The target is a SAF domain-containing protein from Micrococcales.

Target sequence: MHVGPTTSEAESQRLRRSLFVVKDVRAGEEITAENVRSIRPAGGLEPRYLDVVLGRTFAKDVERGTPLSWDLV

Starting minibinder: MSPRERFEAFMERLYRRGERDPEAALEEAEAYIEGIQNGTIPLKDKNGDRVPDEEFDRFMDFMEDLEERYLAEKRARQ

All structures and binding effects described here came from computation rather than experiment.

## Candidate 1: E67R + K74R

In the binder's third helix, Glu67 formed a salt bridge with target Arg17, while Lys74 had no lasting partner. The candidate ranked far lower than the starting design, which remained the template for further changes. No reliable complex emerged. Repulsion between the new Arg67 and target Arg17 is plausible, although neither change was tested alone.

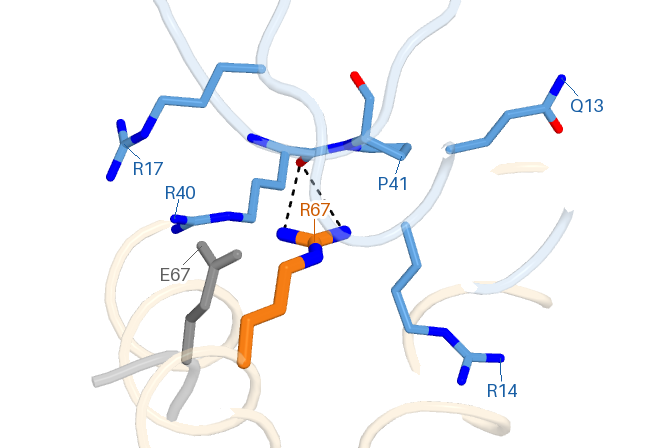
E67R near target Arg17 and Arg40, with the old side chain gray, the new one orange and target residues blue. Each close-up shows one of several predicted models, with close polar atoms joined by dashes; the text counts only contacts that most of the models share.

## Candidate 2: E27L + D53Q

Glu27, in the binder's second helix, made no regular contact; Asp53, in the third, lay against target Lys23 and paired with target Arg64. Predicted binding was stronger, and both changes entered the template. Gln53 kept the Lys23 contact and hydrogen-bonded to Arg64 and the backbone of target Val22, while Leu27 only grazed target Arg40. Unlike aspartate, glutamine can both donate and accept hydrogen bonds, which may have contributed.

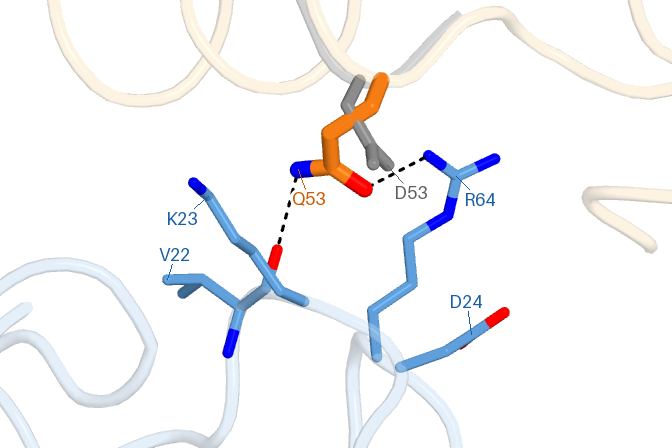
D53Q among target Val22, Lys23 and Arg64.

## Candidate 3: K44Y + Q78N

The binder's loop residue Lys44 formed a salt bridge with target Glu63, and its terminal Gln78 had no steady partner. The pair was predicted to be severely damaging and was dropped. Tyr44 rested against Glu63, and binder Glu30 lost its bridge to target Arg40. The bulky ring may have shifted the fit, but the contacts do not explain so large a loss.

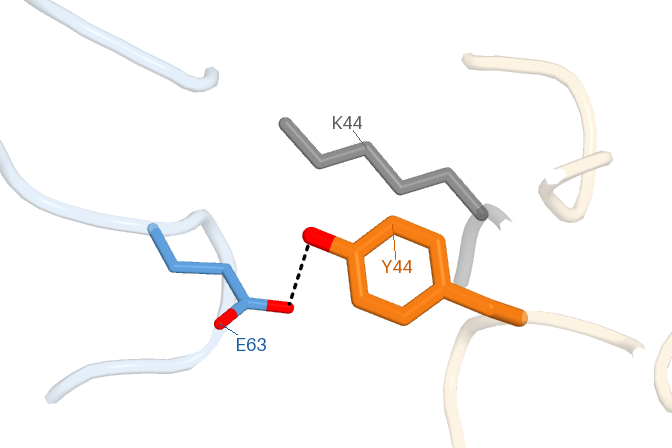
K44Y beside target Glu63.

## Candidate 4: M60L

Met60, in the binder's third helix, lay on target Val22 and Ile39. Leucine was predicted to be tolerated, ranking about level, and the template kept methionine. Leu60 touched both residues and also target Arg37, suggesting that either hydrophobic side chain could cover this patch.

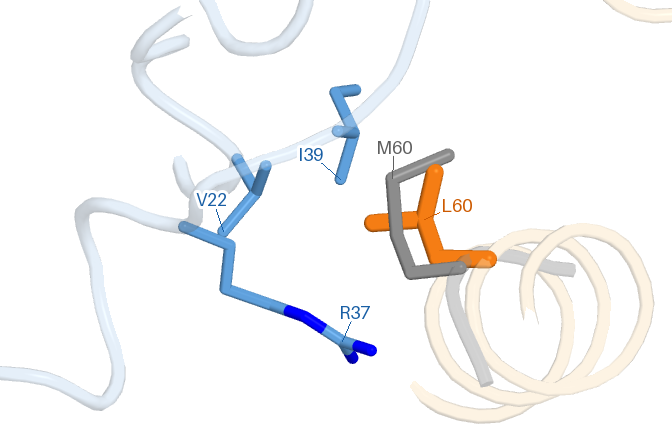
M60L against target Val22, Arg37 and Ile39.

## Candidate 5: Q53Y + E67D

Binder Gln53 hydrogen-bonded to the target's Val22 backbone and Arg64, while binder Glu67 paired with target Arg17. The modelled interaction got much weaker, so neither change was kept. Tyr53 lost both hydrogen bonds and made one to the backbone of target Asp24; Asp67 bridged target Arg17 and Arg40. Since the acid remained paired, tyrosine seems the likelier cause, though it was not isolated.

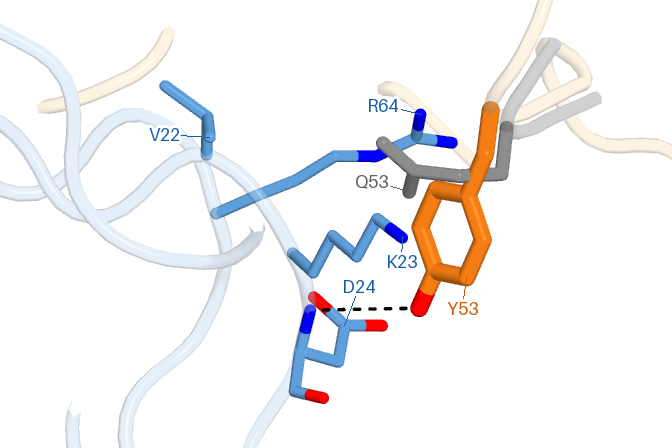
Q53Y near target Val22, Lys23, Asp24 and Arg64.

## Candidate 6: R50S

From the binder's loop, Arg50 paired with target Asp24 while lying near the like charge of target Arg64. Serine ranked far lower and was discarded. It made no lasting contact, binder Lys44 switched from target Glu63 to Asp24, and binder Glu30 lost its bridge to target Arg40. The cost may reflect this wider rearrangement of charge pairs.

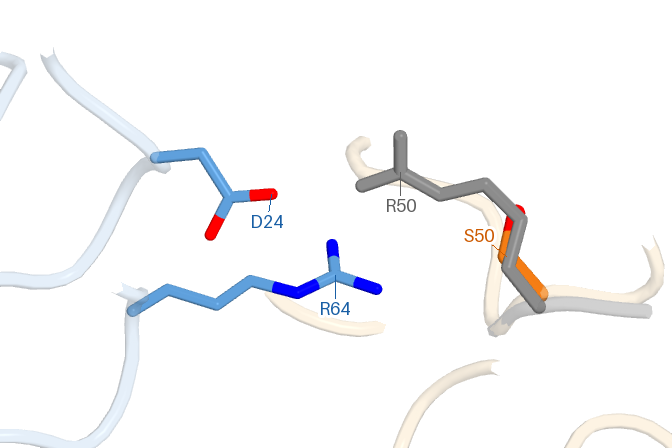
R50S near target Asp24 and Arg64.

## Candidate 7: R50K + F56R

Here binder Arg50, the partner of target Asp24, changed along with third-helix Phe56, which sat against target Val22 and Arg64. Predicted binding was far weaker, and the template stood. The binder could not be placed with confidence. Putting a positive charge in place of an aromatic ring beside Arg64 probably hurt, although Lys50 may have shared the blame.

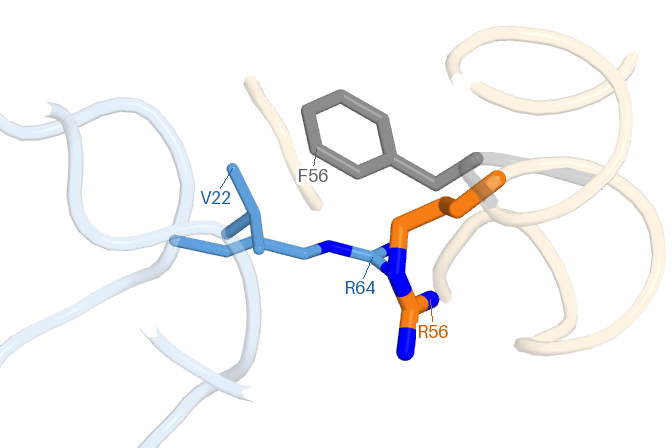
F56R near target Val22 and Arg64, superimposed on the template's pose.

## Candidate 8: R50H + M60Q

In the template, Arg50 bridged to target Asp24 and Met60 covered target Val22 and Ile39. Replacing both lowered the ranking sharply, and the pair was set aside. His50 had no steady partner, and Gln60 retained only Ile39. Loss of charge, poorer hydrophobic cover or both could account for the result.

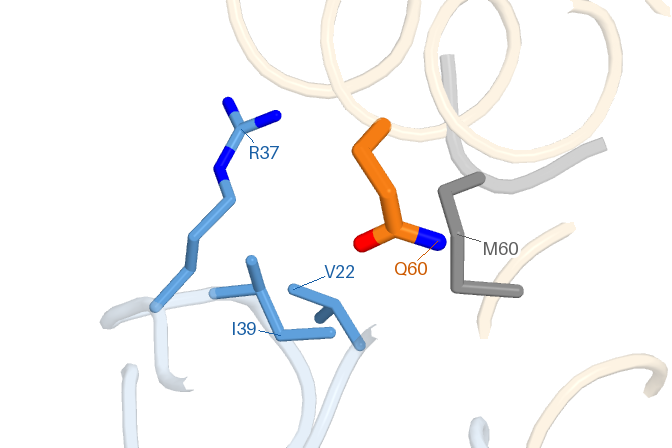
M60Q beside target Val22, Arg37 and Ile39.

## Candidate 9: E64D

Glu64, in the binder's third helix, formed a salt bridge with target Arg37. Shortening it by one methylene group was predicted to be advantageous, and Asp64 joined the template. It paired with both target Arg17 and Arg37, so the shorter side chain apparently placed its charge better. Elsewhere, binder Glu30 regained a bridge to target Arg16, and binder Gln37 reached target Phe20.

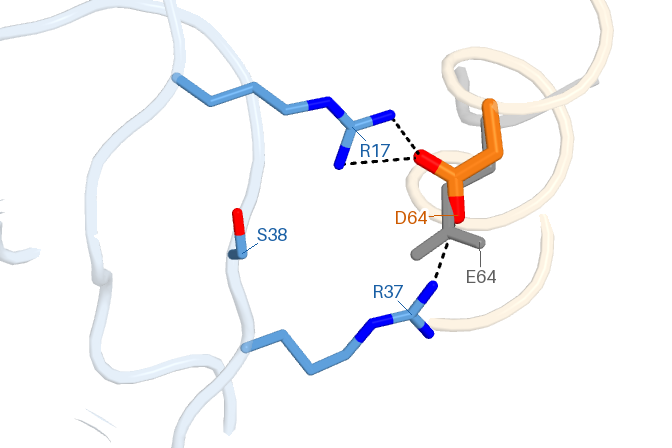
E64D with target Arg17, Arg37 and Ser38.

## Candidate 10: P52D + M60S

The binder's loop residue Pro52 only brushed target Arg64, whereas Met60 now lay across target Val22, Arg37 and Ile39. This candidate ranked far below the template and went no further. Its binding arrangement was uncertain. Serine was probably too small and polar for the patch, and removing proline may also have loosened the loop.

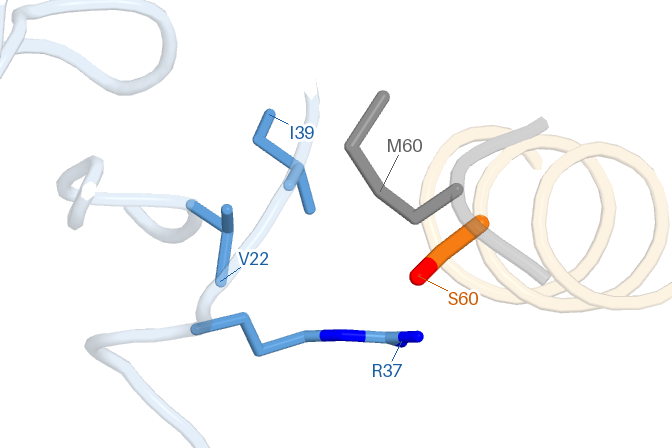
M60S near target Val22, Arg37 and Ile39, overlaid on the template's pose.

## Candidate 11: E30K

Glu30, in the binder's second helix, paired with target Arg16 and Arg40 and touched target Pro41. With the charge reversed, predicted binding was much weaker, and glutamate stayed. Lys30 contacted target Arg14 and Pro41 but formed neither bridge. A positive side chain was probably repelled by this cluster of arginines.

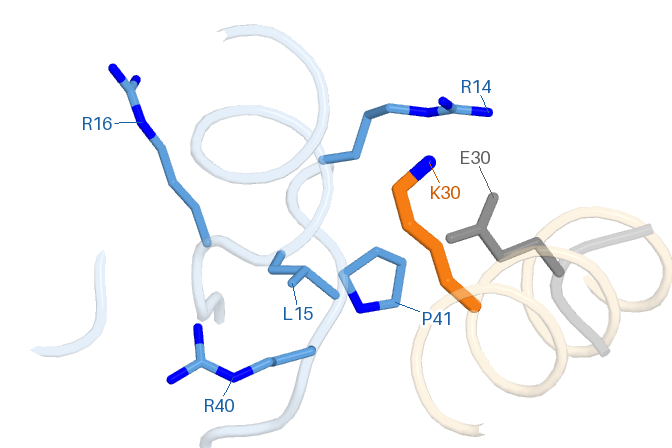
E30K among target Arg14, Arg16, Arg40 and Pro41.

## Candidate 12: E30R + Q53L

Binder Glu30 bridged target Arg16 and Arg40, and binder Gln53 hydrogen-bonded to target Val22 and Arg64. Together the changes were predicted to be highly damaging, and neither was retained. No dependable complex was available to inspect. Arginine may have been repelled, and leucine's side chain cannot hydrogen-bond, so either could have been responsible.

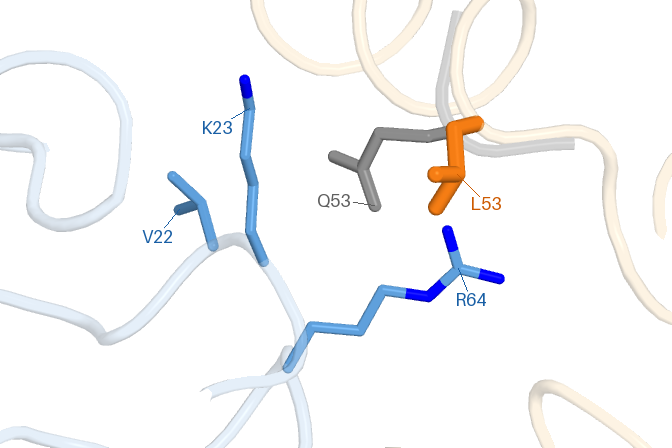
Q53L near target Val22, Lys23 and Arg64, placed on the template's pose.

## Candidate 13: L27M + K44I

Binder Leu27 made a glancing contact with target Arg16, and binder Lys44 paired with target Glu63. The modelled interaction was essentially unchanged, and the template was left alone. Neither new side chain engaged the target consistently. The Lys44 bridge therefore seemed dispensable, making its loss an unlikely explanation for candidate 3.

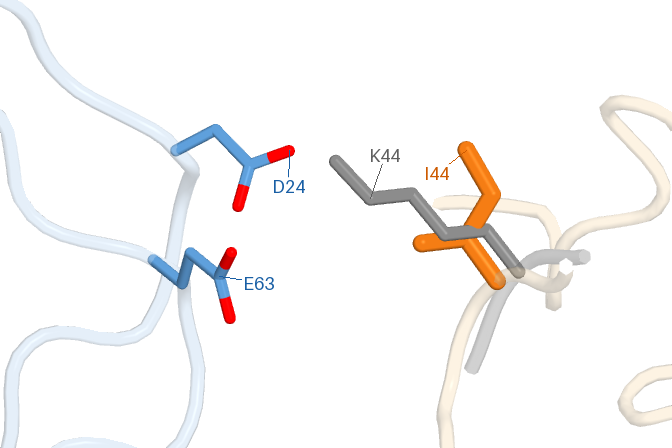
K44I near target Asp24 and Glu63.

## Candidate 14: Q37K + F56N

Gln37, in the binder's second helix, rested on target Phe20 and Pro67, while binder Phe56 covered target Val22 and Arg64. The ranking fell steeply, and the pair was rejected. No trustworthy placement was found. Lysine may have suited its nonpolar neighbours poorly, and asparagine probably could not replace the ring's broad contact.

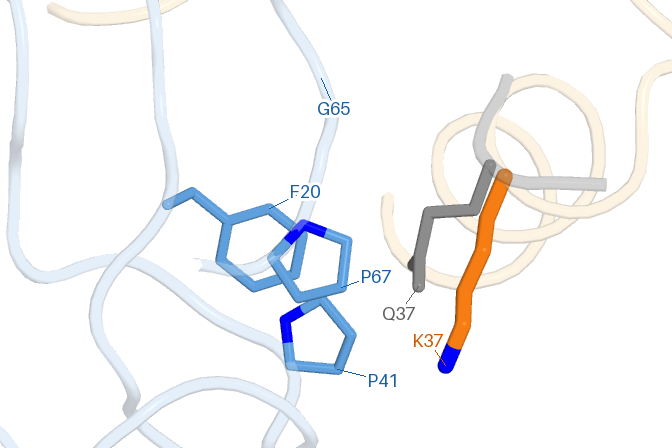
Q37K near target Phe20, Pro41 and Pro67, superimposed on the template's pose.

## Candidate 15: E30I + M60K

The template's Glu30 paired with target Arg16 and Arg40, and its Met60 touched target Val22, Arg37 and Ile39. Predicted binding became far weaker, leaving the template as it was. Ile30 lay against target Arg40 and Pro41 without the bridges. Lys60 lost Ile39 and brought a positive charge close to Arg37, a likely source of repulsion.

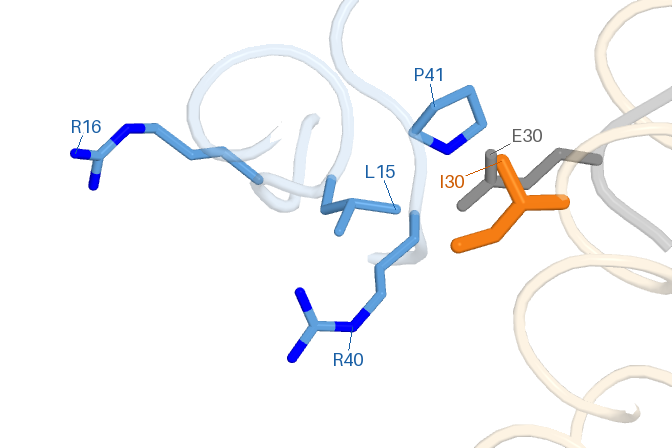
E30I among target Leu15, Arg16, Arg40 and Pro41.

## Candidate 16: E30I + Q37M

Binder Glu30, the partner of target Arg16 and Arg40, now changed together with Gln37, which touched target Phe20 and Pro67. The candidate ranked higher, and both changes were kept. Ile30 contacted target Leu15, Arg40 and Pro41, while Met37 spanned target Phe20, Pro41 and Pro67. Binder Leu27 also reached Leu15.

Broader hydrophobic contact apparently outweighed the lost salt bridges, including that between binder Arg50 and target Asp24, although neither change can be credited alone. Because candidate 15 also carried Ile30, its fall probably came from Lys60.

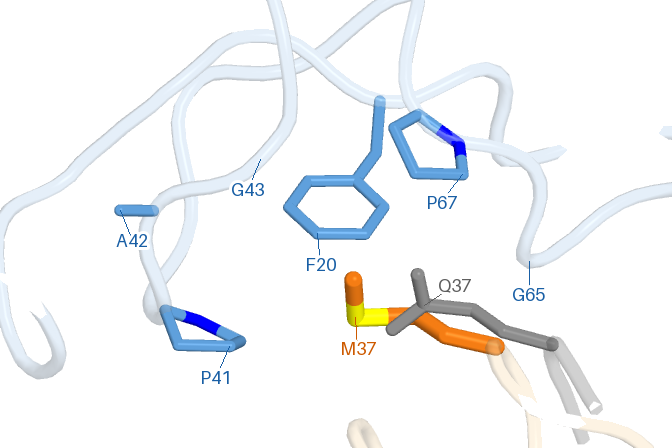
Q37M against target Phe20, Pro41 and Pro67.

## The resulting design

Candidate 16 was the best overall. It carried E27L + E30I + Q37M + D53Q + E64D, ranked far higher than the starting design and had a confidently predicted interface.

Final sequence: MSPRERFEAFMERLYRRGERDPEAALLEAIAYIEGIMNGTIPLKDKNGDRVPQEEFDRFMDFMDDLEERYLAEKRARQ

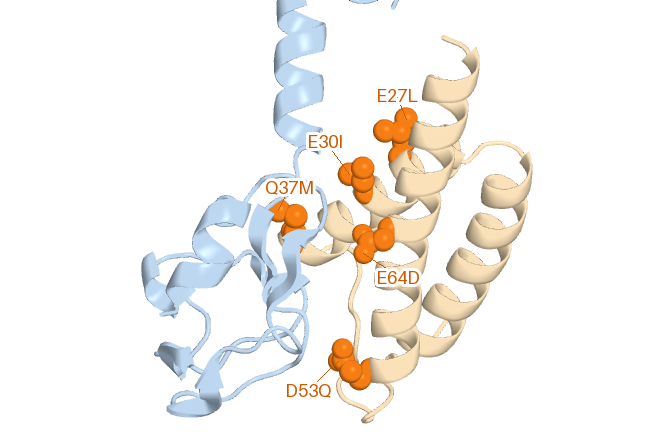
The final complex, with the target pale blue, the binder pale orange and side chains that differ from the start shown as orange spheres.

## What the target wants

The predictions favored hydrophobic cover for two target patches. Binder Leu27, Ile30, Ile33 and Met37 covered the surface formed by target Leu15, Phe20, Pro41 and Pro67. Binder Phe56 and Met60 covered the region around target Val22 and Ile39, with leucine serving about as well at position 60.

Around these patches, the favored binder residues were acids at 61, 64 and 67, facing target Arg17, Arg37 and Arg40, with aspartate preferred at 64. Glutamine at 53 supplied hydrogen bonds to the target's Val22 backbone and Arg64. Binder Arg50 appeared worth keeping, although the final contacts do not explain why.

The predictions argued against positive charges at binder positions 30, 37, 56, 60 and 67, small or polar residues at 56 and 60, and tyrosine or leucine at 53. Of these, only lysine at 30 was tested alone, so the other warnings are less certain.